# Editing a nanobody against a grass glutathione S-transferase C-terminal domain-containing protein

The binder covers a mostly helical surface of its target, where aromatic side chains lie among glutamates. The target is a glutathione S-transferase C-terminal domain-containing protein from the grass family, Poaceae, and the sequence used may be a single domain of it. The binder is a 120-residue nanobody (VHH). All structures and binding effects here are model predictions, and experiments might show something different.

Target sequence: MEAKLSFSQDNPPISIISAAKVAGVSLSIDPTLAVGSAPVLCFSSGESLCGVNPILHYIAHTASFSSFCGQDTIEFGHVVEWLEYAPTFLSGSEFEVACSFIDGYLTSRTFLVGHGLTIADIAVWSNLAGIGQRWESVRKSKKYQNLVRWFNSIDAGYKEL

Starting nanobody: QVQLQESGGGLVQAGGSLRLSCAASGSSSGTSIMGWYRQAPGKQRELLASIFRSGIALYADSVKDRFTISRDNAKNTVYLQINSLKPEDTAVYYCNSLVVIDGDKYLRYWGQGTQVTVSS

Predicted starting complex, target first:
Amino acid sequence: MEAKLSFSQDNPPISIISAAKVAGVSLSIDPTLAVGSAPVLCFSSGESLCGVNPILHYIAHTASFSSFCGQDTIEFGHVVEWLEYAPTFLSGSEFEVACSFIDGYLTSRTFLVGHGLTIADIAVWSNLAGIGQRWESVRKSKKYQNLVRWFNSIDAGYKEL
Amino acid sequence: QVQLQESGGGLVQAGGSLRLSCAASGSSSGTSIMGWYRQAPGKQRELLASIFRSGIALYADSVKDRFTISRDNAKNTVYLQINSLKPEDTAVYYCNSLVVIDGDKYLRYWGQGTQVTVSS
Repeated sequence: MEAKLSFSQDNPPISIISAAKVAGVSLSIDPTLAVGSAPVLCFSSGESLCGVNPILHYIAHTASFSSFCGQDTIEFGHVVEWLEYAPTFLSGSEFEVACSFIDGYLTSRTFLVGHGLTIADIAVWSNLAGIGQRWESVRKSKKYQNLVRWFNSIDAGYKEL
Repeated sequence: QVQLQESGGGLVQAGGSLRLSCAASGSSSGTSIMGWYRQAPGKQRELLASIFRSGIALYADSVKDRFTISRDNAKNTVYLQINSLKPEDTAVYYCNSLVVIDGDKYLRYWGQGTQVTVSS
């Protein structure tokens, strides 16, 4: 595997790095892009993909298990929507409301989309992990038991890799 | 640019219902996450519900039993059905559109709001 992931050091794309590990995709890491740059995945052919979501979709399609981007076109559409929702998690005063939202959504669900792990789970999980103390405070609060159950399940599976 | 126009507010007696509408117009190239907020006098603005283009709906715990968010993509309109209204629901209700650019950047647009007043 020859692809190089380039990004700005001030905003490492944790979701891409985590998704690649789950998918078994090797990436060469280049953190030298200018501040504010979107991540870029470069192939040995000279072709490239720009942006978190296009790169996540590429990684999911490269995975040995085809359901990582959803099992059908409807699930793929839901994955796209969760990937678009995930960055709004980090907006100031709305973080805890977003936790409440996702907690309610997860009441009877094991995964965000369908019945299996997708890049939607990885994207939301990695965004939460990247928040730091605000997220650790929520985990300790016991307010959002479904969200914390889901997060711990994804986290444990990721760490067994 | 996206422009949002709320409608459907008004004066209603406690126990009643209202259906708020938010019509979106203008050009947008991104996927839109739509939502409803409210702000009562002297209180902070409160996010009530969000809806994806697919119809996946997310709710605050405080309203999930009484409020229903929905959308009609052909009309580019989002609705909020508000049932079993209480005087504490009195507020200005705002529609919000969140348009994602490049997967990790977004723009947020607001309507002017519609007043809901619940009399006891």

Numbering runs sequentially along each chain and follows no antibody scheme. At the start, the binder's CDR2 lies over target H78, E81, W82, Y85, F101 and Y105, while CDR1 meets target E84 and Y85. Framework residues and CDR3 extend the footprint to target T88, V97 and the loop residue E94, among others. Each mutant is made from, and compared with, the best design so far, called the template.

## 1. K to A at position 105

Changing K to A at position 105 in CDR3 leaves predicted binding about the same. Neither side chain holds a steady contact with the target, so the lysine appears dispensable. Elsewhere, binder Y37 loses its packing against target E94 and binder D61 its hydrogen bond to target S100, at no evident cost. The template is unchanged.

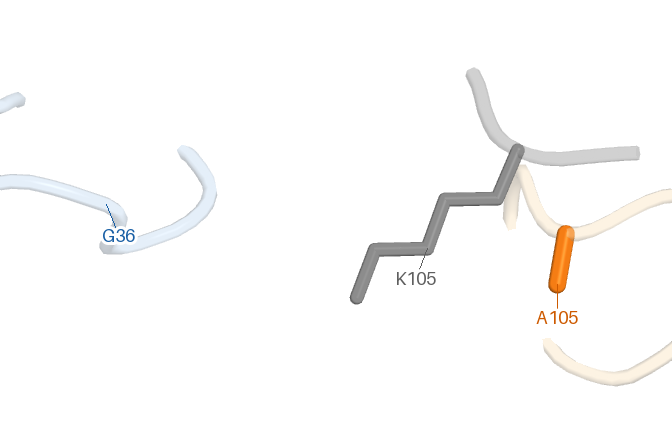
K to A at binder position 105 near target G36, with the old side chain in gray, the new one in orange and the target in blue. Each close-up shows one of several predicted models, with close polar atoms joined by dashes; a bond that most other predictions lack is treated as absent in the text.

## 2. R to S at position 108

With R to S at position 108 in CDR3, the mutant is predicted to bind much more weakly. Binder R108 forms a salt bridge with target E94, whereas the serine mutant cannot be placed reliably on the target. Serine has neither the charge nor the reach of arginine, which suggests that this ion pair helps anchor the nanobody. The template keeps R108.

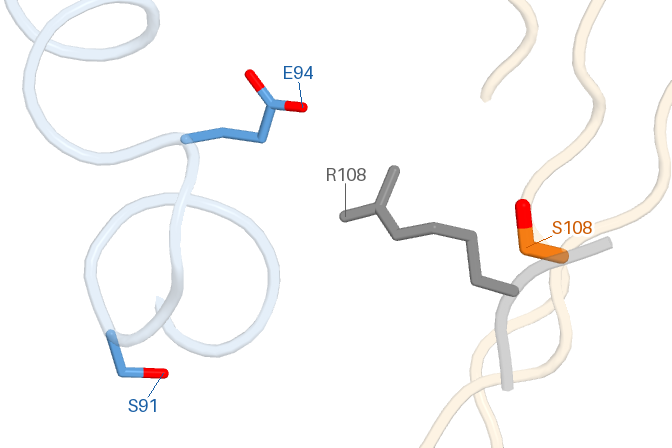
R to S at binder position 108, with target S91 and E94.

## 3. R to Y at position 53

The edit R to Y at position 53 in CDR2 makes little difference to the score. Both residues hydrogen-bond to target E81 through their backbone, which probably explains why a positive side chain can be given up so close to a glutamate. The edit is not carried forward.

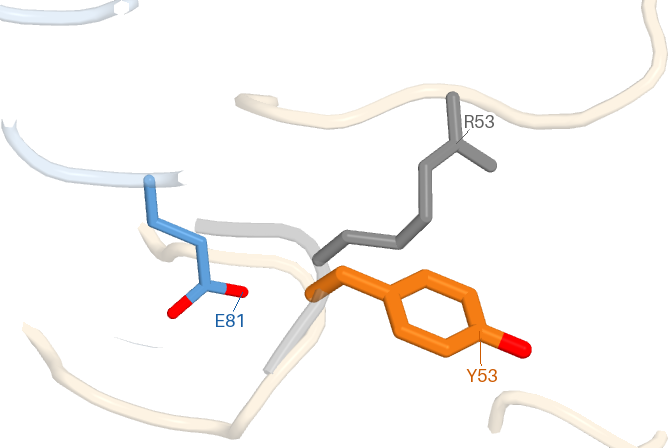
R to Y at binder position 53, with target E81.

## 4. D to R at position 104 and Y to L at position 106

Combining D to R at position 104 with Y to L at position 106 makes the modelled interaction weaker. In the template's CDR3, D104 rests against target V52 and Y106 grazes target P87. Neither replacement keeps a steady contact. The charge reversal or the missing ring could be responsible, but the paired edits do not show which. Both are discarded.

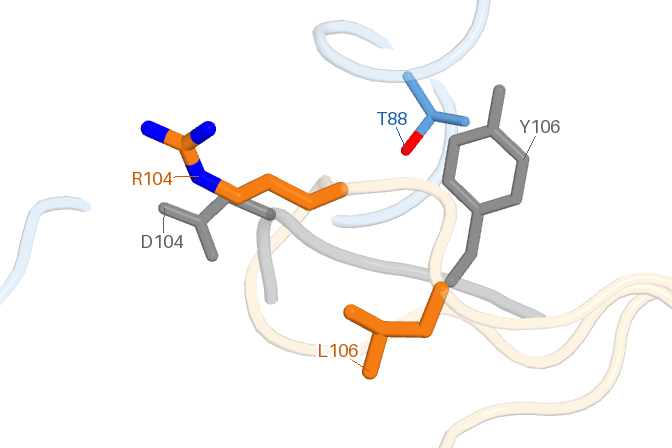
D to R at binder position 104 and Y to L at position 106, with target T88 and the old binder laid onto the new pose.

## 5. S to T at position 54

The mutant carrying S to T at position 54 in CDR2 is far inferior by the score. Binder S54 hydrogen-bonds to target E81 through both backbone and side chain, but the threonine mutant has no dependable pose. Since threonine keeps the hydroxyl, its extra methyl group may crowd the site or turn that hydroxyl away. Serine stays.

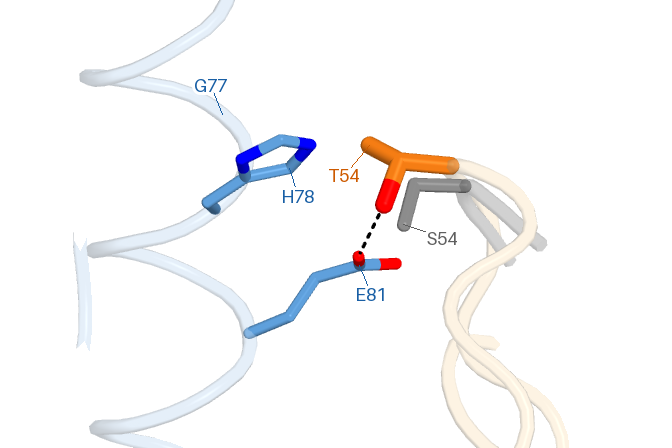
S to T at binder position 54, with target G77, H78 and E81.

## 6. D to G at position 104

After the edit D to G at position 104, the nanobody is predicted to bind more tightly. Glycine gives up the aspartate's contact with target V52 and makes no steady one of its own. Elsewhere, binder L98 gains contact with target F89, and binder D61 loses its hydrogen bond to target S100.

The benefit may be indirect: glycine allows backbone angles that could let CDR3 settle better, and it removes a negative charge near an acidic surface. Arginine also removes that charge in mutant 4, although the second edit there obscures its effect. This mutant becomes the template.

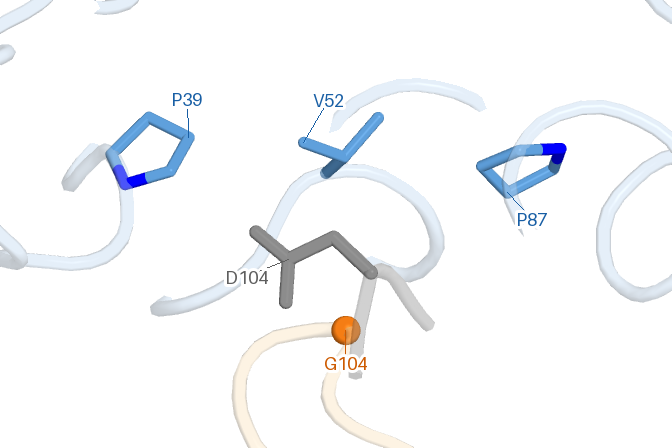
D to G at binder position 104, with target P39, V52 and P87.

## 7. L to I at position 58

The modelled interaction gets much weaker with L to I at position 58 in CDR2. Binder L58 nestles among target W82, Y85, F101 and Y105, and its replacement leaves the binding pose uncertain. Isoleucine is similarly hydrophobic but branches closer to the backbone, so this aromatic cluster seems to select for shape. Leucine is retained.

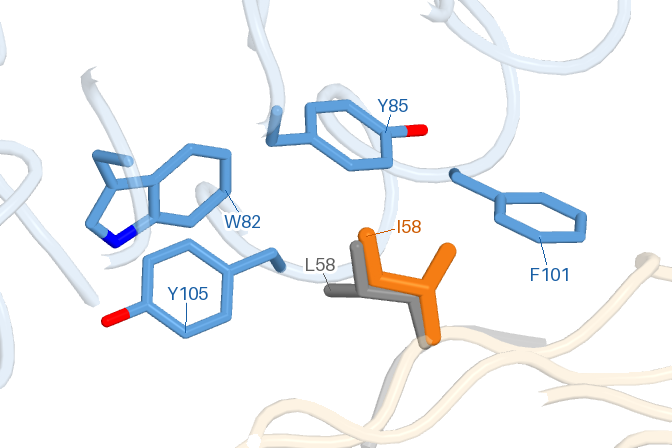
L to I at binder position 58, with target W82, Y85, F101 and Y105 and the mutant laid onto the earlier design's pose.

## 8. S to P at position 50 and S to G at position 54

A mutant with both S to P at position 50 and S to G at position 54 is predicted to bind more weakly. In CDR2, P50 keeps the serine's contact with target F101 and adds target F89. Binder G54 preserves the backbone hydrogen bond to target E81 but has no hydroxyl for the side-chain bond.

The surroundings also shift. Binder I56 gains target W82, binder L58 trades target Y85 for F89, binder L98 loses target F89, and binder Y37 loses its hydrogen bond to target E94. Either the missing hydroxyl or the backbone constraint of proline could contribute, and neither edit is kept.

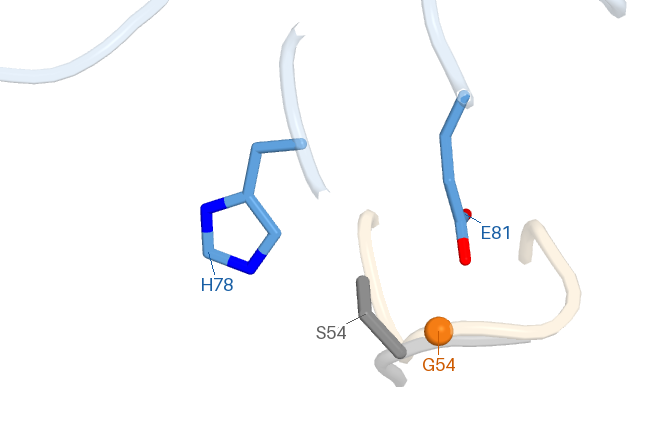
S to G at binder position 54, with target H78 and E81.

## 9. G to E at position 103

Introducing G to E at position 103 in CDR3 leaves the modelled interaction about as strong as before. The glycine has no steady partner, while the glutamate lies against target G51, V52 and N53 and hydrogen-bonds to the backbone of the latter two. Binder V100 meanwhile loses contact with target E84. That loss, or the cost of stripping water from a carboxylate, may offset the new contacts. The template keeps G103.

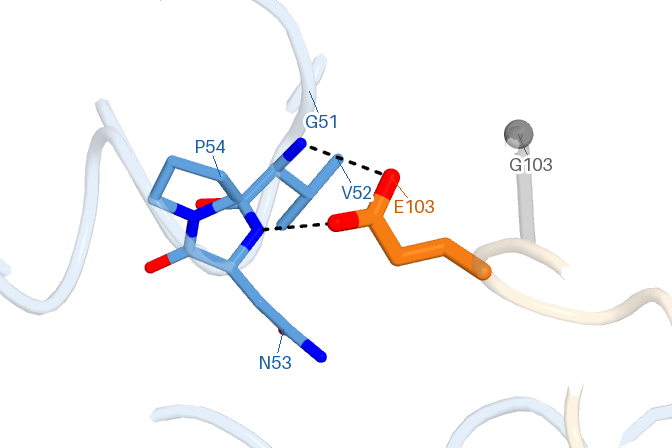
G to E at binder position 103, with target G51, V52, N53 and P54 and the old binder laid onto the new pose.

## 10. I to F at position 33

Changing I to F at position 33 in CDR1 gives a mutant that is superior by the score. In the current template, I33 touches target E84, Y85 and F89, and phenylalanine has the same partners. The gain therefore probably lies in the quality of the fit, with a larger, flat ring covering more surface beside the target's own rings. F33 is carried into the new template.

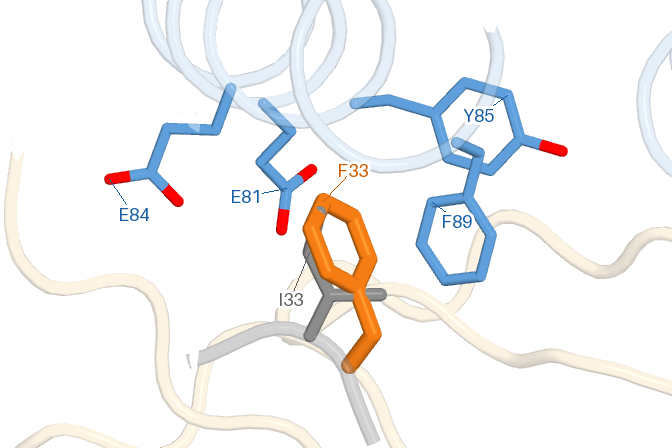
I to F at binder position 33, with target E81, E84, Y85 and F89.

## 11. F to W at position 52

With F to W at position 52 in CDR2, the nanobody is predicted to bind far more weakly. Tryptophan meets target E81, W82 and Y85 just as phenylalanine does, but nearby binder L58 loses contact with target W82. The bulkier ring may disturb its neighbour's fit in the aromatic cluster. The template keeps F52.

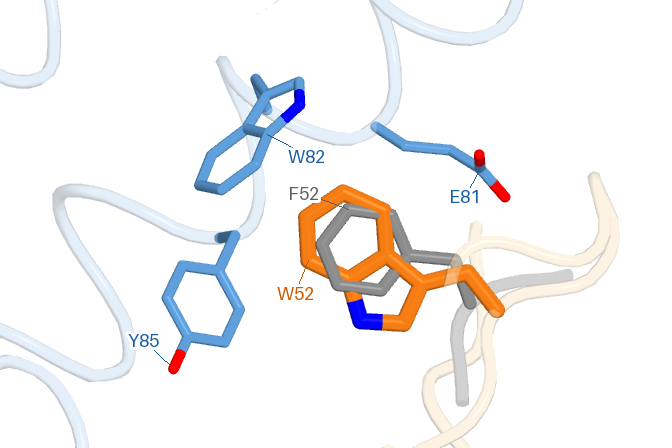
F to W at binder position 52, with target E81, W82 and Y85.

## 12. R to L at position 53

Predicted binding is essentially unchanged by R to L at position 53. The backbone hydrogen bond to target E81 persists, although binder S32 loses its hydrogen bond to target E84. Arginine, tyrosine and leucine all fare alike here, supporting the view that this position works through its main chain. R53 remains.

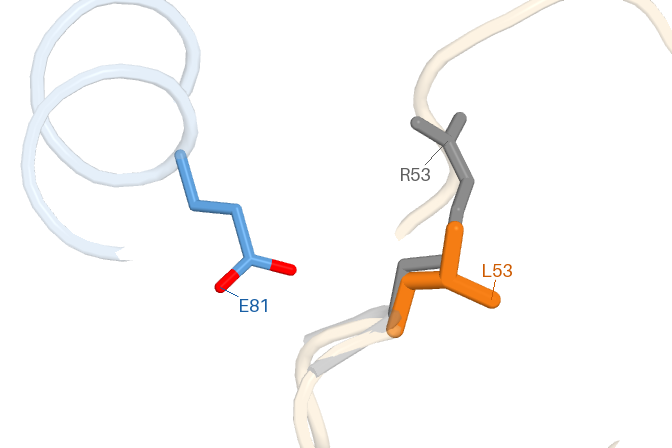
R to L at binder position 53, with target E81.

## 13. L to M at position 58

The edit L to M at position 58 makes the modelled interaction much weaker. Methionine still reaches target Y85, F101 and Y105 but misses W82, the contact that position 58 also loses in mutant 11. Together with the isoleucine result, this suggests that leucine's forked tip fills the cluster in a way that neither a straight chain nor an earlier branch can. The edit is dropped.

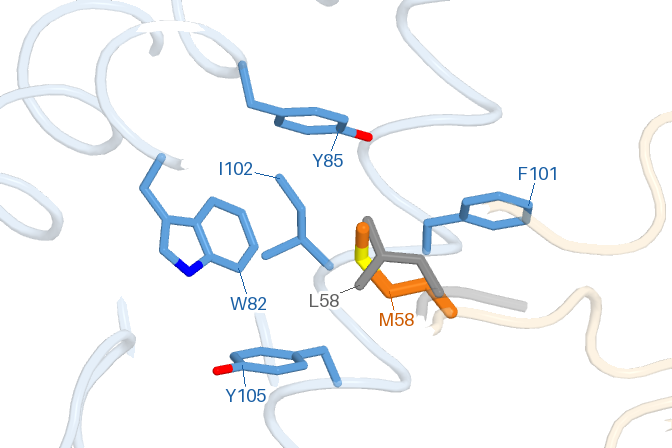
L to M at binder position 58, with target W82, Y85, F101, I102 and Y105.

## 14. V to Q at position 100

The mutant with V to Q at position 100 in CDR3 is inferior by the score. Valine only brushes target T88 in this template, and glutamine makes similarly slight contact with target E84. Binder L98 also loses touch with target T88. A longer, polar side chain may unsettle the loop, but these contacts do not clearly explain the result. Valine stays.

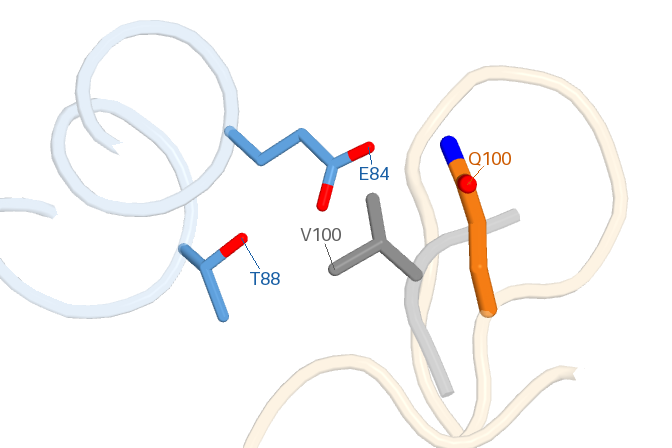
V to Q at binder position 100, with target E84 and T88.

## 15. I to F at position 56 and Y to R at position 59

Pairing I to F at position 56 with Y to R at position 59 yields a mutant predicted to bind much more weakly. In the template's CDR2, I56 sits against target H78 and Y105, and Y59 lightly touches target F101. The mutant's placement is too uncertain to assign contacts. Added bulk at position 56 or new charge at position 59 could disturb the region around binder L58, but their effects cannot be separated. Neither is adopted.

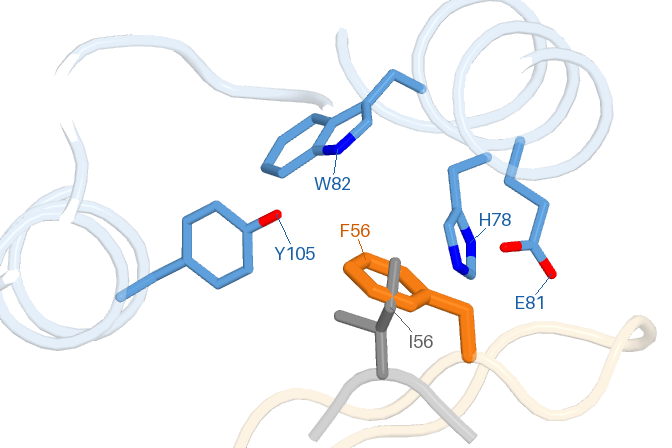
I to F at binder position 56, with target H78, E81, W82 and Y105.

## 16. L to I at position 98 and V to I at position 99

The modelled interaction gets stronger when L to I at position 98 is combined with V to I at position 99. In CDR3, I98 keeps the leucine's contact with target F89 but drops target T88, while position 99 has no steady target contact before or after. The contacts do not account for the gain. Isoleucine's preference for an extended backbone might steady the loop, but neither edit can be credited alone. Both enter the template.

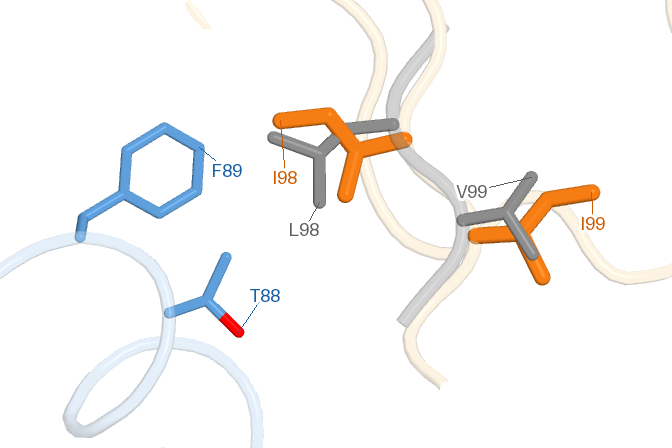
L to I at binder position 98 and V to I at position 99, with target T88 and F89.

## The final design

Mutant 16 is the best design overall. It carries I to F at position 33, L to I at position 98, V to I at position 99 and D to G at position 104. It is predicted to bind much more tightly than the starting nanobody, and its interface is modelled with confidence.

Final nanobody: QVQLQESGGGLVQAGGSLRLSCAASGSSSGTSFMGWYRQAPGKQRELLASIFRSGIALYADSVKDRFTISRDNAKNTVYLQINSLKPEDTAVYYCNSIIVIDGGKYLRYWGQGTQVTVSS

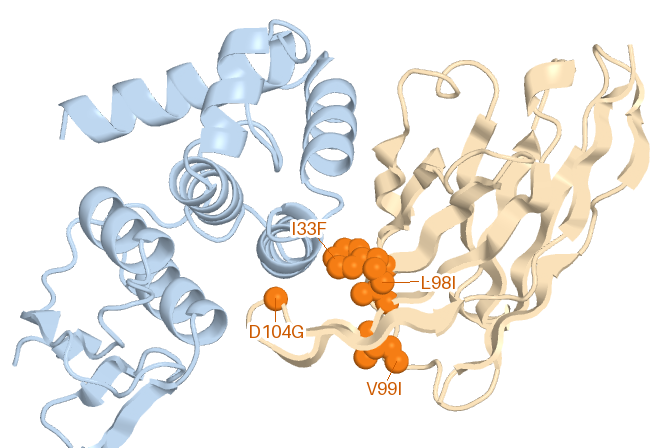
The whole final complex, with the target in pale blue, the binder in pale orange and the side chains that differ from the start as orange spheres.

## What this target wants from a binder

The predictions favor closely fitted hydrophobic side chains on the target's aromatic patch. Binder L58 sits among target W82, Y85, F101 and Y105, with F52 and I56 alongside, and phenylalanine is preferred to isoleucine at binder position 33, against target Y85 and F89. They also favor polar anchors on the target's glutamates: a small hydroxyl side chain at binder position 54 for E81, and a long positive one at position 108 for E94, which binder Y37 also hydrogen-bonds.

In CDR3, the favored residues are glycine at position 104, isoleucines at 98 and 99 taken together, and valine over glutamine at 100. Binder positions 53, 103 and 105 tolerate the substitutions tried without a predicted gain.

The changes to avoid, by these predictions, are isoleucine or methionine at binder position 58, tryptophan at 52, threonine at 54 and loss of the salt bridge at 108. Even chemically conservative edits in the CDR2 core can carry a large predicted cost, so shape there appears to matter as much as side-chain class.